# Fitting a helical minibinder to a DUF5615 protein

The target is a DUF5615 domain-containing protein from Chloroflexota.

Target sequence: MAAVTTRLYIALYTDADVNGKLASQIRKHGYDAVSAYEVGNAGFDDGQQIEYAIQQERAILTHNAQDFEPLYEKYWNEGREHWGIIISDQMPIGEMLRRLLRLLDSVDSGEMRNGLRHLGEFK

The binder is a helical miniprotein of 63 residues, which starts as: DEREKRLLFRLRREASLLYLEVQASGDEELKRTGAELYERISGIIDAGYAEYKERAERAAAAQ

This is the structural model for those sequences.
């Protein structure tokens, strides 16, 4: 088993259905984020996306609640670990950024680990 | 307790903002120094967070 990296901040991975400029905007505010587009994963299906996020020790941000909520339950039931899933409704990128910055500045990586959060919690 | 975590978040945020400002400066020597400082501060903060988490886990196990 690889050593667990302990970080204060969540490291973020944005799914292909998320605006591709969001990750760079988050980085401009001092947080660690990459997008599926930036690493060449835009064509990955949901399973490939979450497994890549897990490999990179990142929470995944997605608009696809319909697929990722069942995926969260599946991982929970199977005891499979992940670094967190964040669900967001479609919204203007500025509002999405504002909510993400609130989340990233208040939820530590340990709290996010194996969890599911909705960005609506951070209005 | 939660005060320690809040101070870690605040320290980390201030370090991040300073780092970004230094990186925008155009002074290559200052940028190198700033990156070194940021890396060291980030490591110190993560070590403090790891200790915080360990204490919290130990306290929970003792109940």
């Amino acid at each position: 088993m690889a050593a667990v990296t302990t970080r204060l901040y969540i490291a973020l991975y944005t799914d292909a259905d998320v605006n591709g400029k969001l990750a760079s905007q988050i980085r401009k505010h001092g947080y660690d984020a990459v997008s599926a587009y930036e690493v060449g994963n835009a064509g990955f299906d949901d399973g490939q996306q979450i497994e890549y996020a897990i490999q990179q020790e990142r929470a995944i941000l997605t608009h696809n609640a319909q697929d990722f909520e069942p995926l969260y339950e599946k991982y929970w039931n199977e005891g499979r670990e992940h670094w967190g899933i964040i669900i967001s409704d479609q919204m203007p990128i500025g509002e999405m950024l504002r909510r993400l910055l609130r989340l990233l500045d208040s939820v530590d990586s340990g709290e996010m680990r194996n969890g599911l959060r909705h960005l609506g919690e951070f209005k | 307790d939660e005060r320690e975590k809040r101070l870690l978040f605040r320290l980390r945020r201030e370090a991040s903002l300073l780092y970004l400002e230094v990186q925008a400066s155009g002074d290559e020597e200052l940028k190198r120094t700033g990156a070194e400082l940021y890396e060291r501060i980030s490591g110190i903060i993560d070590a403090g967070y790891a200790e915080y988490k360990e204490r919290a886990e130990r306290a929970a196990a003792a109940q």

The site joins three stretches of the target: a loop from T6 to Y9, a helix end and loop from R27 to Y31, and an acidic segment from L104 to E111. The binder's first helix reaches all three, while its second, bearing D46 and Y49, lies mainly against the T6–Y9 loop.

All structures and binding outcomes here come from computational prediction, not measurement. Each round mutates the working design, the best so far, and is judged against it. Residues belong to the binder unless marked as the target's.

## Round 1

I45→W + Y49→R alters the second helix. Both original residues touch target L8, and Y49 also meets target T6 and R7 and hydrogen-bonds to target D108 and G110.

The variant scores far below the starting design, with no reliable placement on the target. Tryptophan may crowd target L8, or arginine may cover it less well than a ring.

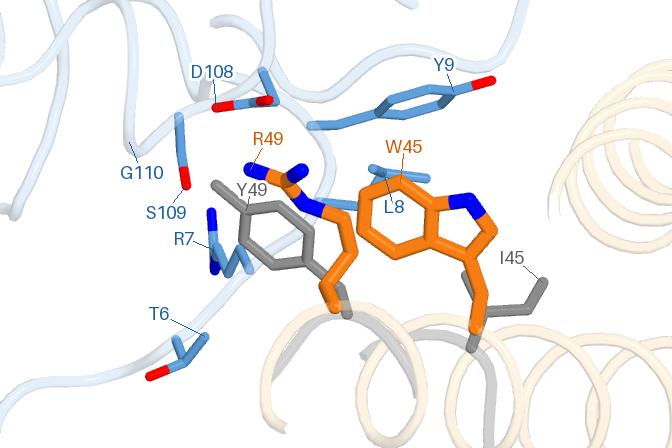
Y49→R and I45→W overlaid on the earlier pose near target L8 and D108, with old side chains gray, new ones orange and target residues blue. The close-ups each come from a single predicted structure, whose polar contacts are dashed; only those that persist from model to model count as bonds in the text.

## Round 2

K5→R + R13→G + Y49→H changes the tyrosine again, along with two first-helix residues. K5 forms salt bridges with target D108 and E111, while R13 hydrogen-bonds to target Y9 and H29 and rests on target Y31.

This combination scores far below the working design, and its position is uncertain. Glycine removes packing and may loosen the helix, while histidine lacks tyrosine's reach.

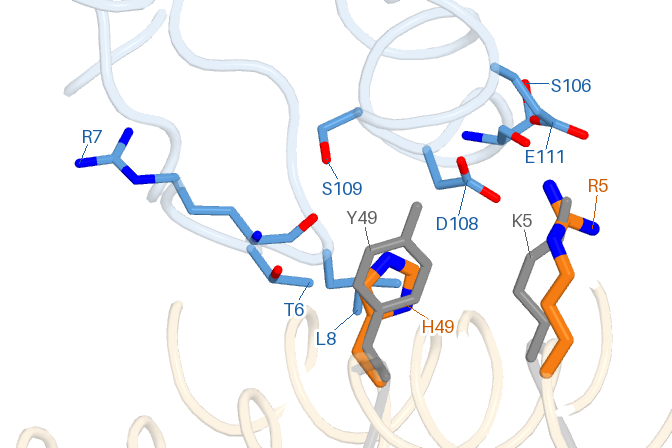
Y49→H and K5→R overlaid on the earlier pose near target L8, D108 and E111.

## Round 3

R13→S + L20→H replaces the arginine over target Y31 and the leucine against target K28 and H29.

The pair scores below the working design. No clear binding mode emerges, perhaps because both replacements offer less nonpolar surface to this edge of the site.

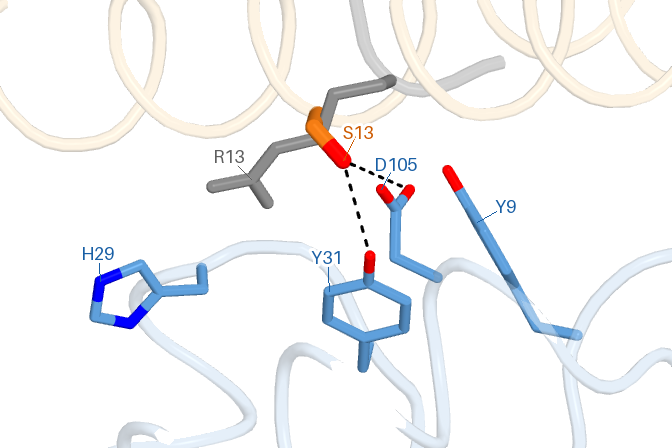
R13→S beside target Y9, H29 and Y31.

## Round 4

R12→M + I45→E + Y49→F changes residues surrounding target L8, of which R12 also touches target Y9.

The result scores below the working design and has no dependable pose. Glutamate puts charge beside a hydrophobic side chain, and phenylalanine lacks the hydroxyl that reaches target D108; either could be costly.

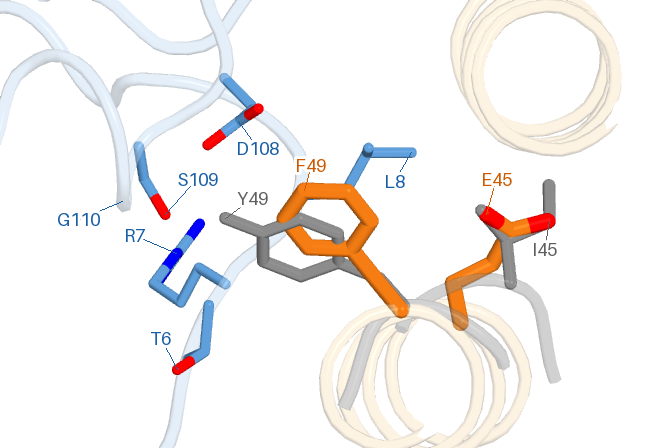
Y49→F and I45→E beside target R7, L8 and D108.

## Round 5

R12→N + L20→A shortens the side chains lying against target L8 and Y9 and against target K28 and H29, respectively.

The variant scores below the working design, leaving the complex poorly defined. Lost packing is a plausible cause.

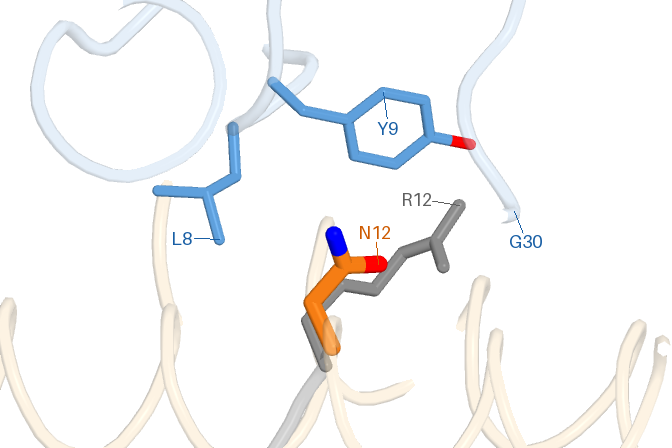
R12→N beside target L8, Y9 and G30.

## Round 6

L8→M + Y38→F + K53→M affects residues that only graze target L8, G30 and G110, respectively.

It scores about level with the working design and is not adopted. M8 remains marginal and M53 makes no lasting contact, while F38 settles against target G30 and F9 reaches target V107. The added packing brings no evident net benefit.

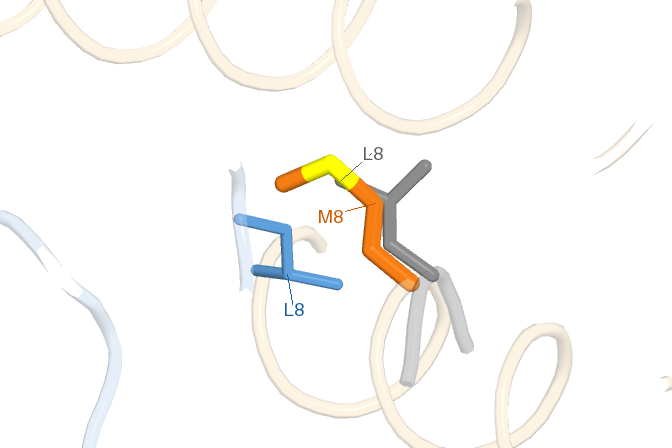
Binder L8→M beside target L8.

## Round 7

K5→R + L8→Y + R12→H replaces the lysine paired with target D108 and E111, the leucine on target L8, and the arginine across target L8 and Y9.

This variant scores above the working design and takes its place. R5 keeps the salt bridges and adds a hydrogen bond to the backbone of target S106. Y8 only brushes target L8, and H12 rests on target Y9.

Elsewhere, F9 gains target V107, L17 gains target H29, and K53 pairs with target D108, while Y49 loses target T6, R7 and G110. Arginine's broad, hydrogen-donating tip may suit the acidic segment, although its contribution cannot be separated from the other mutations.

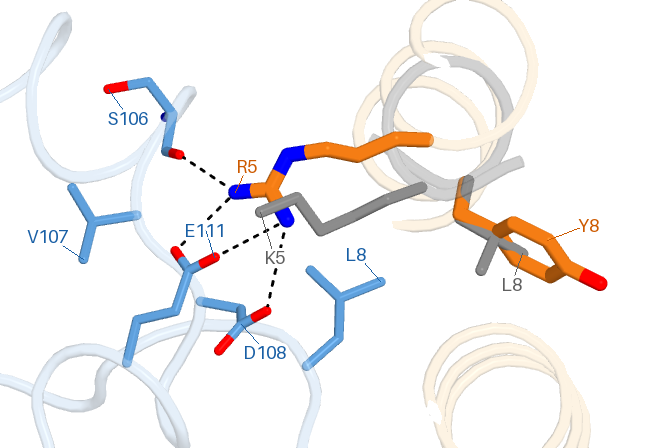
K5→R and L8→Y beside target L8, S106, D108 and E111.

## Round 8

F9→M + R13→I alters the center of the interface. F9 spans target L8, Y9 and D105 through D108, while R13 engages target Y9, H29 and Y31.

The pair scores far below the working design and cannot be placed with confidence. Methionine may fill the ring's space poorly, and β-branched isoleucine may sit awkwardly against the target's tyrosines.

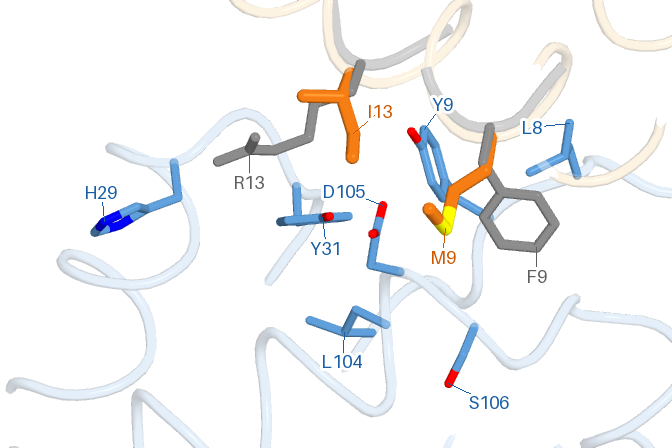
F9→M and R13→I overlaid on the earlier pose near target Y9, Y31 and D105.

## Round 9

L17→R + Y49→N replaces the leucine on target H29 and G30 and the tyrosine linking target L8 and D108.

Scoring far below the working design, the variant has no settled orientation. Asparagine is probably too short to make that link, and arginine may be unwelcome near target K28.

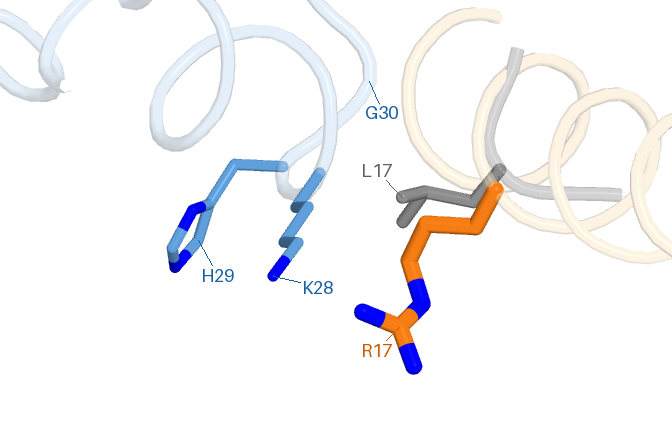
L17→R overlaid on the earlier pose near target K28, H29 and G30.

## Round 10

H12→E + R13→K + D46→A changes two neighbors of target Y9, plus the aspartate that touches target R7 and hydrogen-bonds to the backbone of target L8.

The result scores far below the working design, without a convincing pose. Alanine cannot accept that hydrogen bond, which may matter, though the other mutations could also disturb packing.

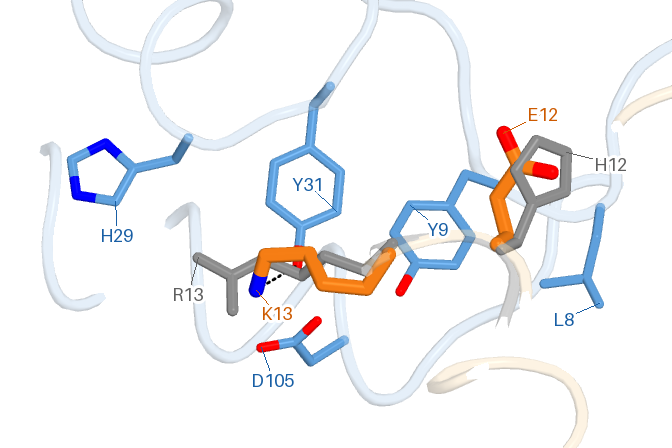
R13→K and H12→E beside target Y9, H29 and Y31.

## Round 11

In R5→L + Y8→F + A47→I, only R5 is closely engaged beforehand, with target S106, D108 and E111. Y8 skims target L8, and A47 has no steady partner.

This set scores far below the working design, and its placement is unresolved. Losing the arginine's salt bridges seems the likeliest cause.

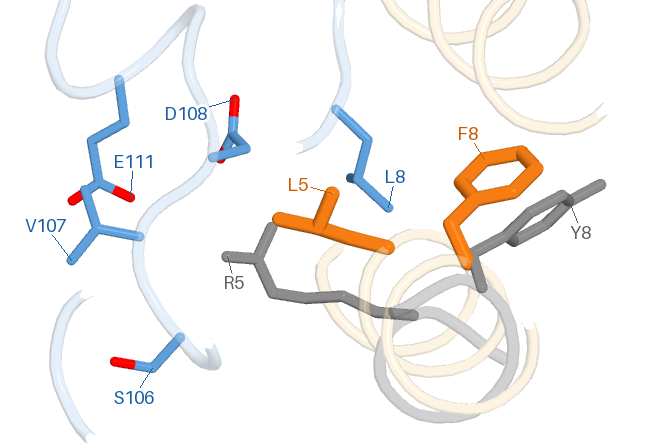
R5→L and Y8→F beside target L8, D108 and E111.

## Round 12

Y8→M + R13→Y + A47→Q combines the same two peripheral positions with the arginine beside target Y9, H29 and Y31.

The variant scores far below the working design and yields no trustworthy complex. Since M8 is tolerated in round 6, suspicion falls on the rigid ring at position 13.

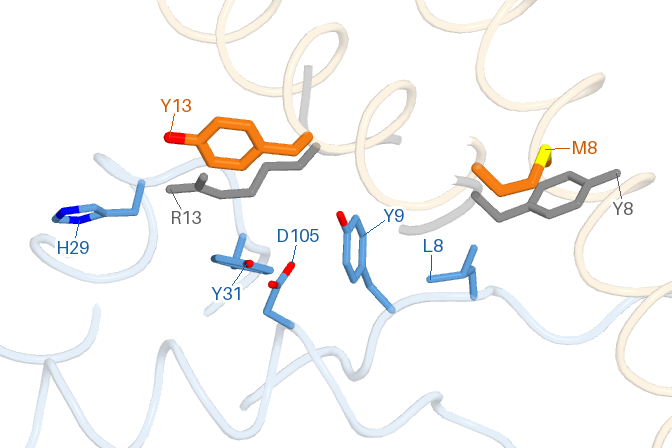
R13→Y and Y8→M overlaid on the earlier pose near target L8, Y9 and Y31.

## Round 13

R13→M + Y52→W replaces that arginine, including its hydrogen bond to the backbone of target H29, and a tyrosine with no steady target contact.

The pair scores above the working design, and both mutations are carried forward. M13 lies against target Y9, G30 and Y31, while W52 stays off the interface. R6 gains a salt bridge and a hydrogen bond with target D105, and K53 adds target E111. Meanwhile, F9 loses target S106 and V107, and S16 loses its hydrogen bond to target G30.

Flexible, unbranched and uncharged, methionine may suit this aromatic patch better than the other residues tried, though W52 could contribute indirectly.

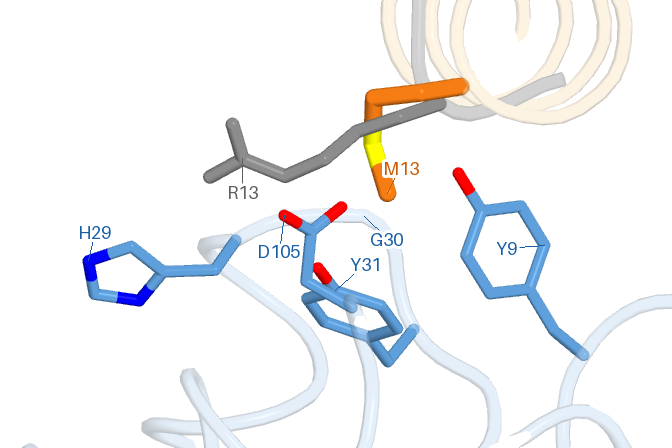
R13→M beside target Y9, G30 and Y31.

## Round 14

Y19→N + K31→R changes one residue in each helix, neither in sustained contact with the target.

The variant scores above the working design and succeeds it. Neither new residue engages the target, although S16 regains its hydrogen bond to the backbone of target G30. Contacts at the mutated positions do not explain the gain.

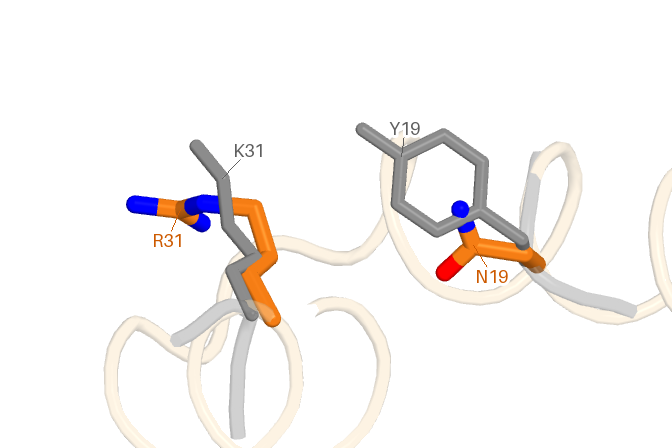
Y19→N and K31→R, with no target residue close enough to draw.

## Round 15

L20→K + Y49→R puts positive charges in place of the leucine on target K28 and the tyrosine on target L8 and D108.

This scores far below the working design, with no secure placement. Repulsion from target K28 may compound the loss of the aromatic ring.

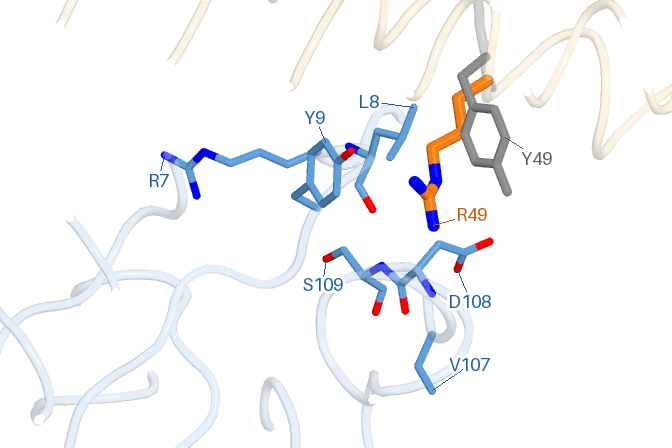
Y49→R overlaid on the earlier pose near target R7, L8 and D108.

## Round 16

R5→E + D46→P replaces the arginine paired with target D108 and E111 and the aspartate bonded to the backbone of target L8.

The pair scores far below the working design and gives no credible binding mode. Glutamate probably repels the acidic segment, while proline forfeits the hydrogen bond and may bend the second helix.

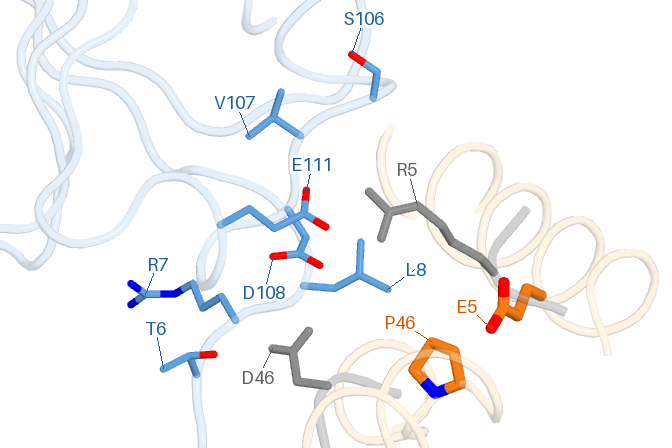
R5→E and D46→P overlaid on the earlier pose near target L8, D108 and E111.

## Round 17

R5→K + M13→R restores two starting residues, replacing the arginine at target S106, D108 and E111 and the methionine on target Y9, G30 and Y31.

The reversion scores far below the working design, though it retains a defined pose. K5 holds target S106 and E111 but loses target D108, and K53 loses target E111. R13 still meets target Y9 and Y31 but not G30. New packing by F9 on target V107 and by L17 on target H29 and G30 does not compensate. This supports R5, M13 or both, without separating them.

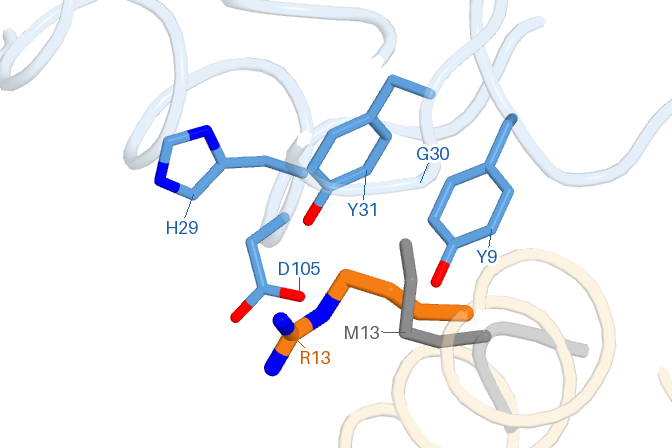
M13→R beside target Y9, G30 and Y31.

## The final design and what the target favors

The best design comes from round 14 and scores far above the start, with a confidently predicted interface. It carries K5→R + L8→Y + R12→H + R13→M + Y19→N + K31→R + Y52→W.

Final sequence: DERERRLYFRLHMEASLLNLEVQASGDEELRRTGAELYERISGIIDAGYAEWKERAERAAAAQ

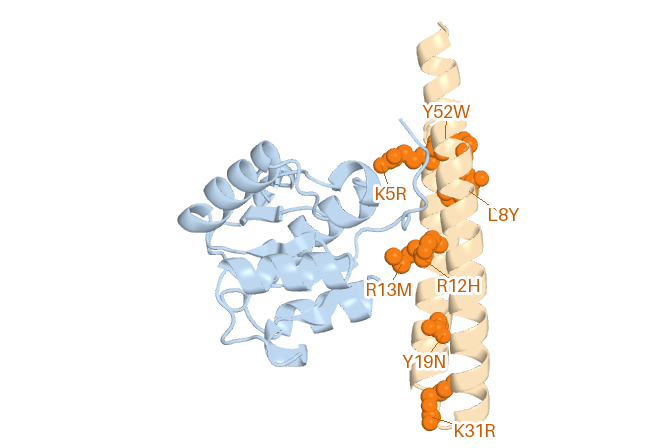
The final complex, with the target pale blue, the binder pale orange and side chains that differ from the start as orange spheres.

The predictions favor a nonpolar center: an aromatic F9 against target L8 and Y9, and a flexible M13 against target Y9, G30 and Y31, flanked by H12 on target Y9 and L20 on target K28. Toward the acidic segment they favor positive charge, with R5 and K53 facing target D108 and E111, and R6 facing target D105. Short polar side chains, S16 and D46, bond to the target's backbone, while Y49 offers both a ring for target L8 and a hydroxyl for target D108.

Because the mutations come in groups, these individual preferences remain inferences. On that footing, the predictions argue against replacing F9, D46 or Y49, removing the positive charge at position 5, placing small, branched, aromatic or charged residues at position 13, and adding positive charge at positions 17 or 20.